# Substitutions in an antibody Fv against acyl carrier protein

The target is acyl carrier protein from Spirochaetales.

Target sequence: MSNNEVFEKVKAIIADKLAVDEDSITRDSSFVNDLKADSMDILDLVSGFEEEFDITIPDDKGRAFETVGEAVDYLATLI

Starting Fv, numbered sequentially along each chain: VH: EVQLQQSGPELVQPGASVKISCKTSGYTDTKIAYHWVKQSHGKSLEWIGGINSNSRFTSYKQSFKDKATLTVDKSSSTAYMELNSLTSEDSAVYYCATKGFDYWGQGTLVTVSA VL: DILLTQSPAILSVSPGERVSFSCRASQSINRSLHWFQQRINGSPRLLIEYASTLQSGIPSRFSGSGSGTDFTLTINSVESEDIADYYCQQQSELPLTFGSGTKLEIK

In silico complex, binder last:
Amino acid sequence: MSNNEVFEKVKAIIADKLAVDEDSITRDSSFVNDLKADSMDILDLVSGFEEEFDITIPDDKGRAFETVGEAVDYLATLI
Amino acid sequence: EVQLQQSGPELVQPGASVKISCKTSGYTDTKIAYHWVKQSHGKSLEWIGGINSNSRFTSYKQSFKDKATLTVDKSSSTAYMELNSLTSEDSAVYYCATKGFDYWGQGTLVTVSA
Amino acid sequence: DILLTQSPAILSVSPGERVSFSCRASQSINRSLHWFQQRINGSPRLLIEYASTLQSGIPSRFSGSGSGTDFTLTINSVESEDIADYYCQQQSELPLTFGSGTKLEIK
Repeated sequence: MSNNEVFEKVKAIIADKLAVDEDSITRDSSFVNDLKADSMDILDLVSGFEEEFDITIPDDKGRAFETVGEAVDYLATLI
Repeated sequence: EVQLQQSGPELVQPGASVKISCKTSGYTDTKIAYHWVKQSHGKSLEWIGGINSNSRFTSYKQSFKDKATLTVDKSSSTAYMELNSLTSEDSAVYYCATKGFDYWGQGTLVTVSA
Repeated sequence: DILLTQSPAILSVSPGERVSFSCRASQSINRSLHWFQQRINGSPRLLIEYASTLQSGIPSRFSGSGSGTDFTLTINSVESEDIADYYCQQQSELPLTFGSGTKLEIK
């Protein structure tokens, strides 16, 4: 799966879980600062990524993502 | 302005269950997440769990996983917490709060009698 | 679980005095530390989010500082309406946890 294909799926998950406009999401969007995710939101998002891509994300890695692009880049290396 | 209105006080017998409601009004297009907090007499605040009304994702403090059940009715903007198998240790004021804890309900007193 | 230790348990001051509340976390929570006021018979009220950001409608005499493990809430000139219990809370990781509180009394 290409990095851009991963990005499109990640945007859809973020928009659903955080109830934000999918078109407003960029690779530079910060989960905490721009998308206003709290610690429960982060767990919800990581669970959504794991389900979508059929993978396991270590807890310390999931908490380490600062931007959407970082998450996409990581996920693209696994799938 | 956002307001959270909780159901009224409960006086119940040991072993019973209680279901507390938390109705939100005045919100705009924000996502609704609810947190539940216990405050026993003379004790600090204790987080019970939270629920995202949109995704229905739920998280509980481990000690409450077998005690509390969180649900939400998105159409009525109402969150619920059911407490089961009540004992005197469950007597407390229970609060609901929104994401970020910037809005809180007025609290629901639960008293478990002898 | 992240333990938040508040000290002292009780602060007793005169009107107009400067008072500081301490909250210490058992591990780094960066700036994810929030302060609440609870007056008698009232619900908790958010004062400060993310260590130092004052909530809208909260008087400017309140301020917060700290990062990592050590955090301080300050009232630079205490007023009688500030009589309350004060709690810190971390939102860095689940389960969310509160400190045991500090009671502010006015002499």

All structures and binding effects here are computed predictions, with no experimental measurement behind them.

## Trial 1: N to S at heavy position 52, S to M at heavy position 55

What happens when CDR-H2 trades an asparagine for serine and a serine for methionine?

Result: The pair is predicted to impair binding, so the starting design remains the incumbent. Heavy N52 lightly contacts target K17, M40 and D44, while heavy S55 hydrogen-bonds to D44. The variant has no reliable pose, and the effects of the two substitutions cannot be separated.

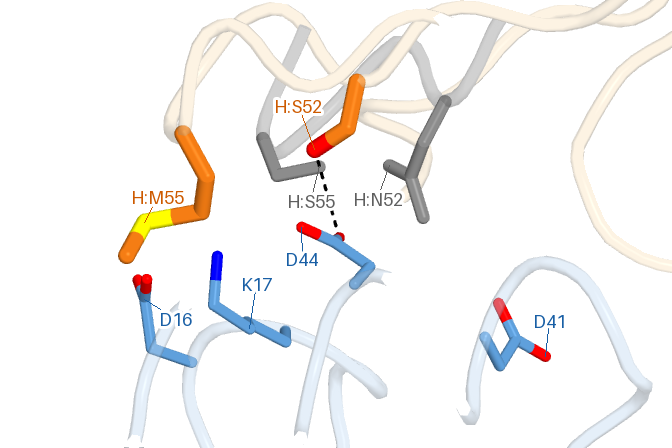
Heavy N52 to S and S55 to M near target D16, K17, D41 and D44, with old side chains gray, new ones orange and target residues blue. Each close-up shows one of several predicted models, with close polar atoms joined by dashes; the text goes by what most predictions agree on, which may be fewer bonds.

## Trial 2: G to V at heavy position 50

How does a branched hydrophobic side chain fare in place of this CDR-H2 glycine?

Result: The calculation disfavors it. Heavy G50 just grazes target M40, and with valine the complex cannot be placed with confidence. There may be too little room here for a side chain.

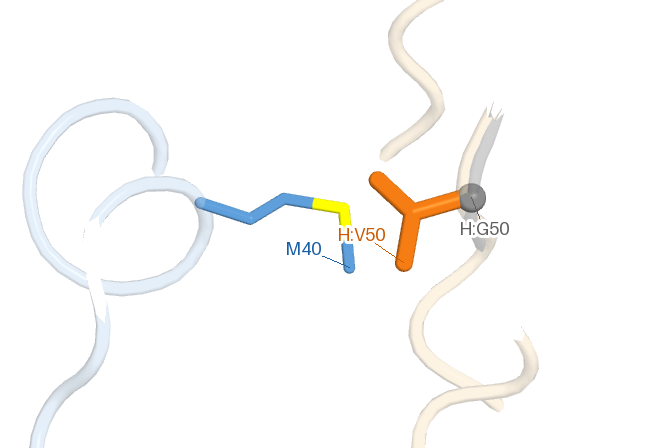
Heavy G50 to V beside target M40, with the variant laid onto the earlier pose.

## Trial 3: E to R at light position 93

What does reversing a charge in CDR-L3 do?

Result: Arginine is predicted to improve binding and joins the incumbent. Light E93 only brushes target S39 and R63, whereas light R93 brings its positive charge near R63. That should be repulsive, so the local contacts do not explain the gain. Elsewhere, light Y50 now packs against target K36, which may contribute.

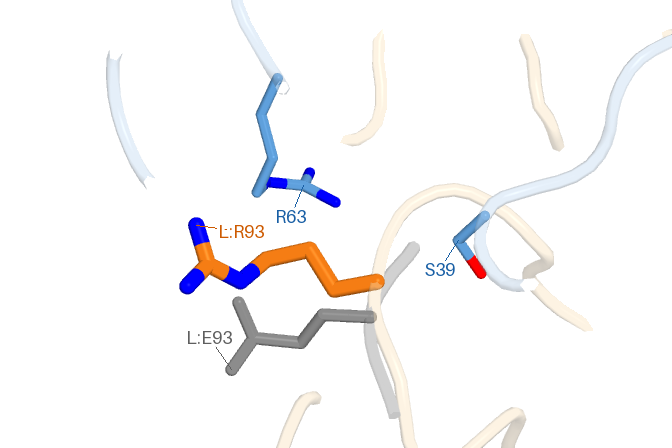
Light E93 to R near target S39 and R63.

## Trial 4: L to Q at light position 94

How does a polar amide compare with leucine in CDR-L3?

Result: Glutamine is disfavored by the calculation. Light L94 rests against target S39, M40 and L43, and the variant yields no dependable pose. A long polar side chain may fit this largely hydrophobic patch poorly.

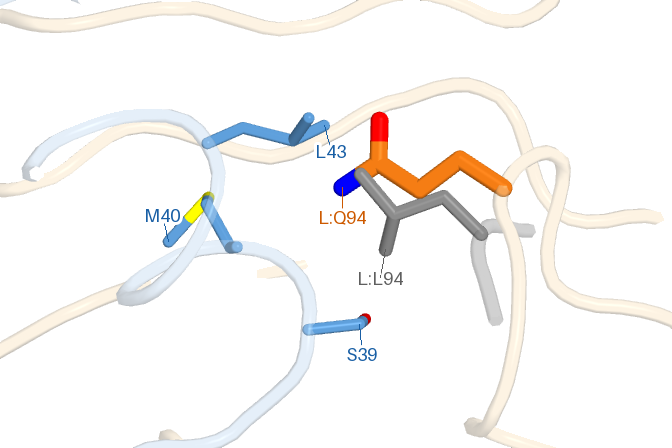
Light L94 to Q near target S39, M40 and L43.

## Trial 5: S to L at light position 92

What follows from putting leucine in place of a small CDR-L3 serine?

Result: Predicted binding is about the same, and the incumbent stays. Both residues only skim target S39. Elsewhere, heavy H35 and light Y50 lose their packing on target M40 and V32, respectively, and heavy N52 loses a hydrogen bond to the target K17 backbone, all without evident cost.

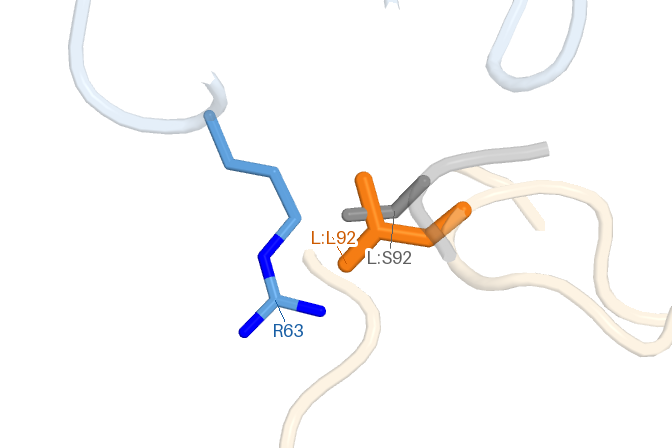
Light S92 to L, shown with target R63.

## Trial 6: F to N at heavy position 57

What if a CDR-H2 aromatic ring becomes a small amide?

Result: This is predicted to impair binding severely. Heavy F57 lies across target M40, L43 and D44, on a helix, and no trustworthy pose emerges with asparagine. The amide probably cannot replace the ring's broad nonpolar surface.

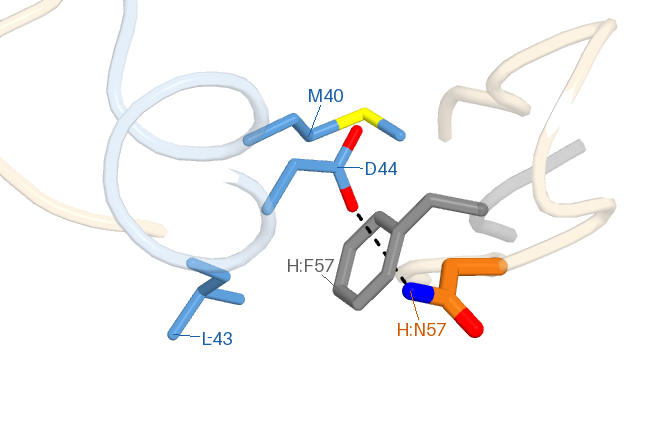
Heavy F57 to N near target M40, L43 and D44.

## Trial 7: N to R at heavy position 52, L to M at light position 94

How does the complex respond to a longer side chain in each chain?

Result: The calculation strongly disfavors the pair. In the incumbent, heavy N52 hydrogen-bonds to the target K17 backbone, and light L94 sits against target S39, M40 and L43. The variant's pose is uncertain. Arginine may crowd a site that suits a short amide, but neither substitution is tested alone.

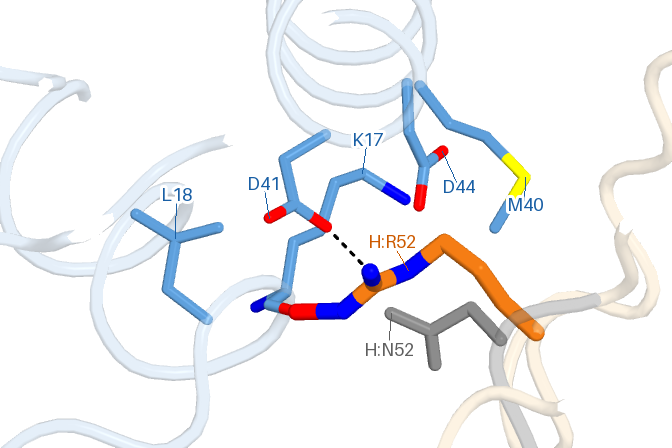
Heavy N52 to R near target K17, L18, M40, D41 and D44.

## Trial 8: F to L at heavy position 57

What if this position loses its ring but stays hydrophobic?

Result: Leucine is predicted to impair binding greatly. Where heavy F57 covers target M40, L43 and D44, the variant gives no reliable arrangement. With both asparagine and leucine disfavored, the ring's size and flat shape appear to matter beyond hydrophobicity alone.

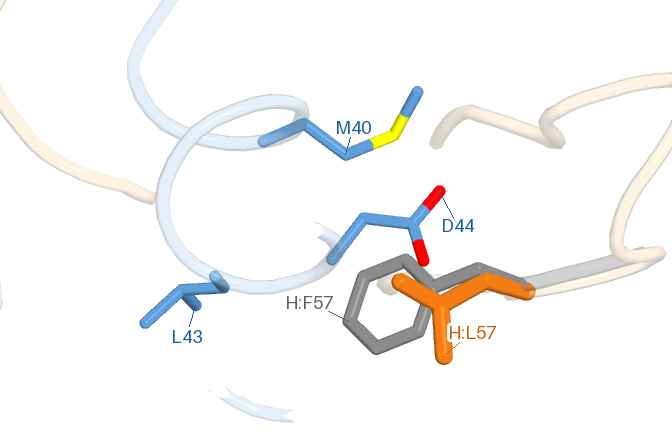
Heavy F57 to L near target M40, L43 and D44, with the variant laid onto the earlier pose.

## Trial 9: L to M at light position 96

Does exchanging a branched side chain for an unbranched one matter in CDR-L3?

Result: Methionine is strongly favored by the calculation and is carried forward with light R93. Light L96 scarcely reaches target S39, while light M96 packs against target D38. Elsewhere, heavy K99 gains a hydrogen bond to the target K36 backbone, and light Q91 stops packing on D38. Methionine's reach and flexibility plausibly let the surfaces settle together better.

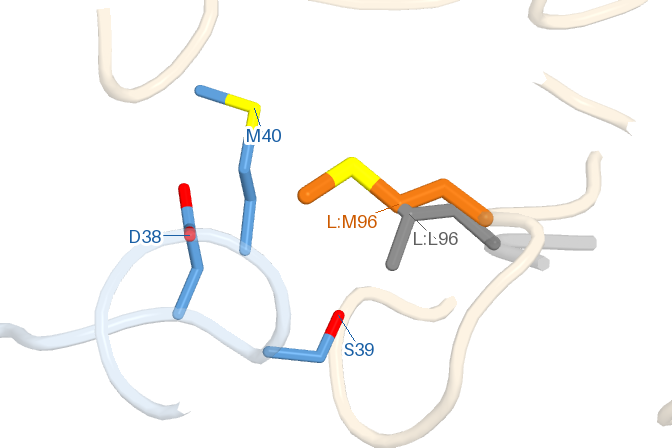
Light L96 to M near target D38, S39 and M40.

## Trial 10: N to K at heavy position 54

What does a positive charge do at this CDR-H2 position?

Result: The calculation finds little difference, so asparagine stays. Heavy N54 hydrogen-bonds to the backbone of target D16, while lysine packs against D16 and forms a salt bridge with it. One polar interaction seems to replace another of similar worth.

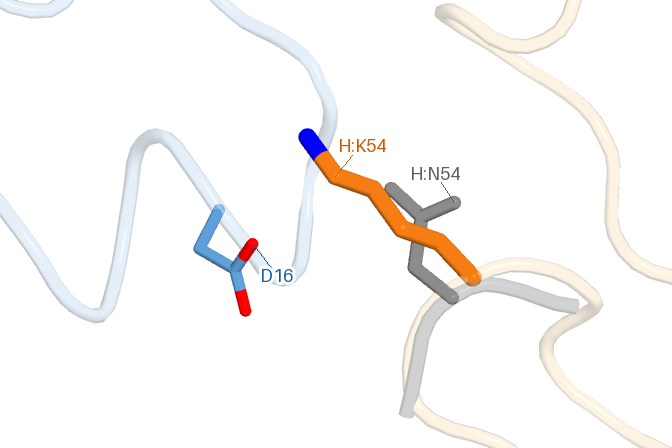
Heavy N54 to K beside target D16.

## Trial 11: G to N at heavy position 50, N to S at heavy position 52

What happens when one CDR-H2 residue grows and another shrinks?

Result: Together they are predicted to impair binding sharply. Heavy G50 grazes target M40, and heavy N52 now hydrogen-bonds to both target D44 and the K17 backbone. The variant cannot be positioned reliably. Crowding at position 50, lost hydrogen bonds at 52, or both could be responsible.

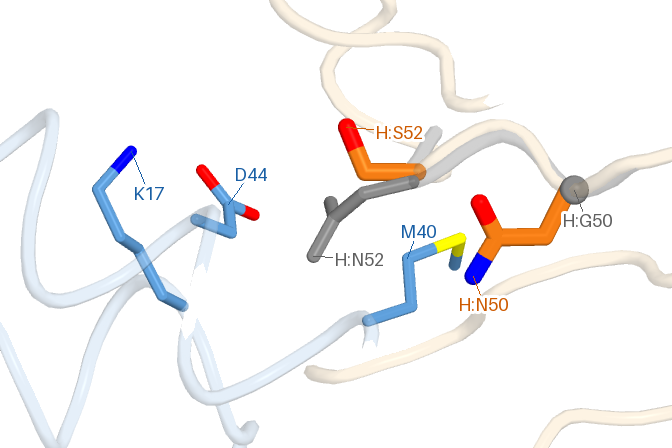
Heavy G50 to N and N52 to S near target K17, M40 and D44, with the variant laid onto the earlier pose.

## Trial 12: M to P at light position 96

How does rigid proline compare with flexible methionine?

Result: Proline is heavily disfavored by the calculation. Light M96 packs against target D38, but proline keeps no consistent target contact. Heavy I32 also loses its packing on target L18 and A19, as does light Y50 on target K36. As with leucine, reach may be lacking, and proline may also reshape the loop.

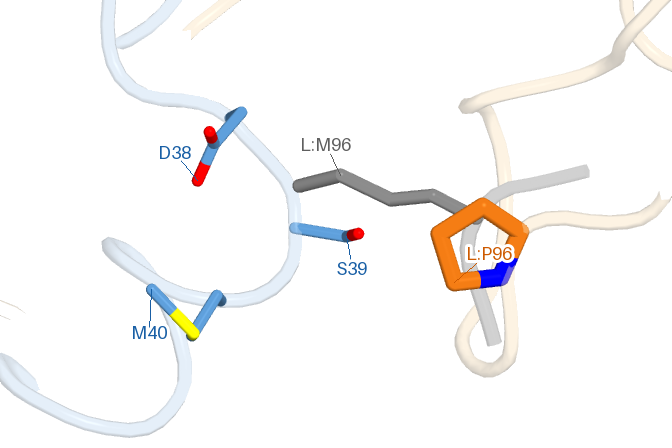
Light M96 to P near target D38, S39 and M40.

## Trial 13: D to G at heavy position 29

What comes of removing an acidic side chain from CDR-H1?

Result: Predicted binding is essentially unchanged, and the incumbent stands. Heavy D29 makes only glancing contact with target A19, and glycine makes none that lasts. The position appears peripheral.

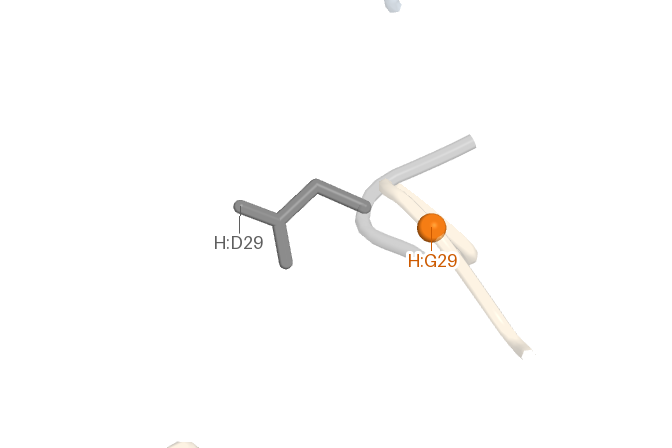
Heavy D29 to G, with no target residue close enough to draw.

## Trial 14: G to P at heavy position 50, Y to I at light position 50

What do proline in CDR-H2 and isoleucine in CDR-L2 do together?

Result: The calculation disfavors them by a wide margin. In the incumbent, heavy G50 brushes target M40 and light Y50 lies against target V32 and K36. No credible pose is found for the variant. Proline may strain the backbone and isoleucine may forfeit the ring's packing, but their shares are unknown.

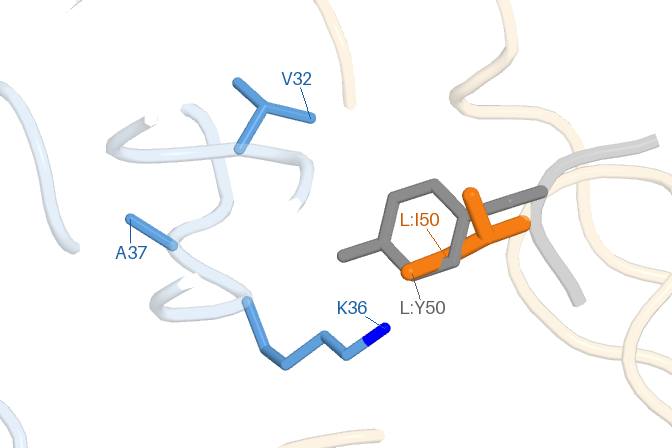
Light Y50 to I near target V32, K36 and A37.

## Trial 15: S to V at heavy position 55

What if a CDR-H2 hydroxyl gives way to a small hydrophobic branch?

Result: Valine is predicted to impair binding substantially. Heavy S55 hydrogen-bonds to target D44, whereas valine only skims K17 and D44. Heavy K31 gains packing on target D16 and A19 and a salt bridge to D16. Meanwhile, heavy I32 loses its packing on target L18 and A19, and heavy K99 its bond to the target K36 backbone. The missing hydroxyl is the likely cause, since valine's side chain cannot donate a hydrogen bond.

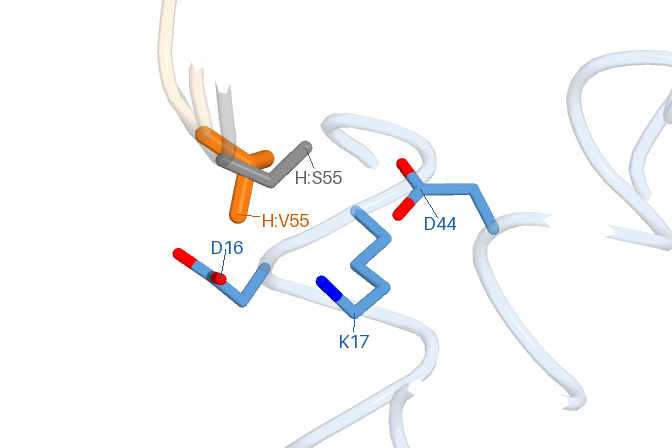
Heavy S55 to V near target D16, K17 and D44.

## Trial 16: R to H at light position 93

How does histidine compare with arginine here?

Result: The calculation has no clear preference, and arginine is retained. Both pack against target R63, and histidine avoids the close pairing of like charges. The earlier gain may therefore owe more to removing glutamate than to adding a positive charge.

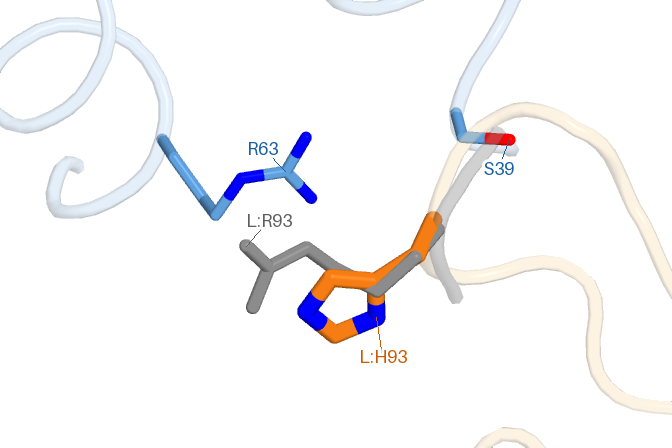
Light R93 to H near target S39 and R63.

## Trial 17: Q to D at light position 91, L to N at light position 94

What happens when CDR-L3 takes on an aspartate and an asparagine?

Result: The pair is predicted to improve binding, and both enter the incumbent. Light D91 keeps the hydrogen bonds that Q91 makes through its backbone to target S39, and adds packing on target D38 despite their like charges. Light L94 packs on target S39 and M40, while N94 packs on S39 and L43 and hydrogen-bonds to S39. Asparagine may place its amide better than the longer glutamine does, although neither substitution can be credited alone.

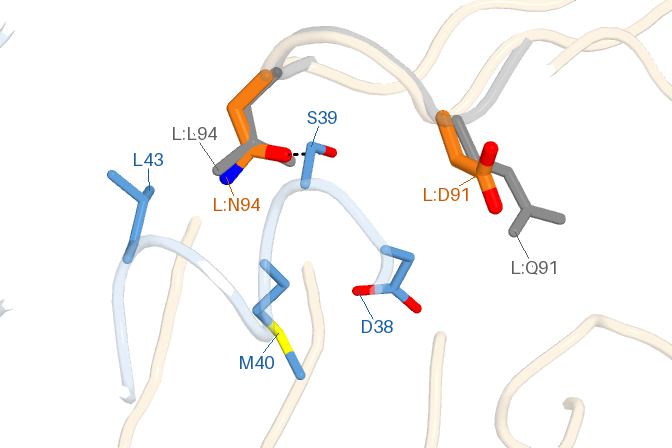
Light Q91 to D and L94 to N near target D38, S39, M40 and L43.

## The final design

The overall best design comes from trial 17, and the calculation strongly favors it over the start. Its substitutions are all in the light chain: Q to D at position 91, E to R at 93, L to N at 94 and L to M at 96.

Final sequence: VH: EVQLQQSGPELVQPGASVKISCKTSGYTDTKIAYHWVKQSHGKSLEWIGGINSNSRFTSYKQSFKDKATLTVDKSSSTAYMELNSLTSEDSAVYYCATKGFDYWGQGTLVTVSA VL: DILLTQSPAILSVSPGERVSFSCRASQSINRSLHWFQQRINGSPRLLIEYASTLQSGIPSRFSGSGSGTDFTLTINSVESEDIADYYCQQDSRNPMTFGSGTKLEIK

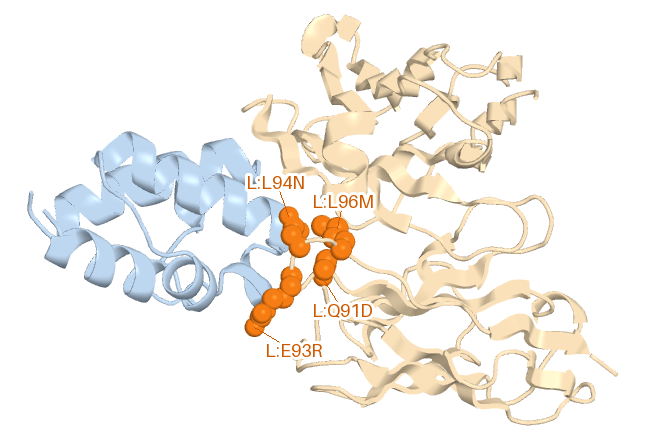
The whole final complex, with the target pale blue, the binder pale orange and side chains that differ from the start as orange spheres.

## What this target wants from a binder

The predictions favor an aromatic ring at heavy position 57 over target M40, L43 and D44, with short polar residues nearby: heavy S55 bonding to D44, and heavy N52 to D44 and the target K17 backbone. The modelled interface also includes heavy I32 against target L18 and A19, heavy H35 and S59 against target M40, and a salt bridge from heavy K99 to target D41, though no trial varies these.

In the light chain, the predictions favor a long, flexible methionine at 96 against target D38, and arginine or histidine over glutamate at 93. Light D91 and N94 are favored as a pair around target S39. Light Y50 rests on target K36, but its separate worth is untested.

The calculations argue against asparagine or leucine at heavy 57, valine at heavy 55, glutamine at light 94 and proline at light 96. Every variant replacing heavy G50 or N52 is also disfavored, although only valine at 50 is tested alone. Charge pairing by itself is a poor guide here: a new salt bridge to target D16 brings no predicted gain, while the favored design tolerates like charges beside target D38 and R63.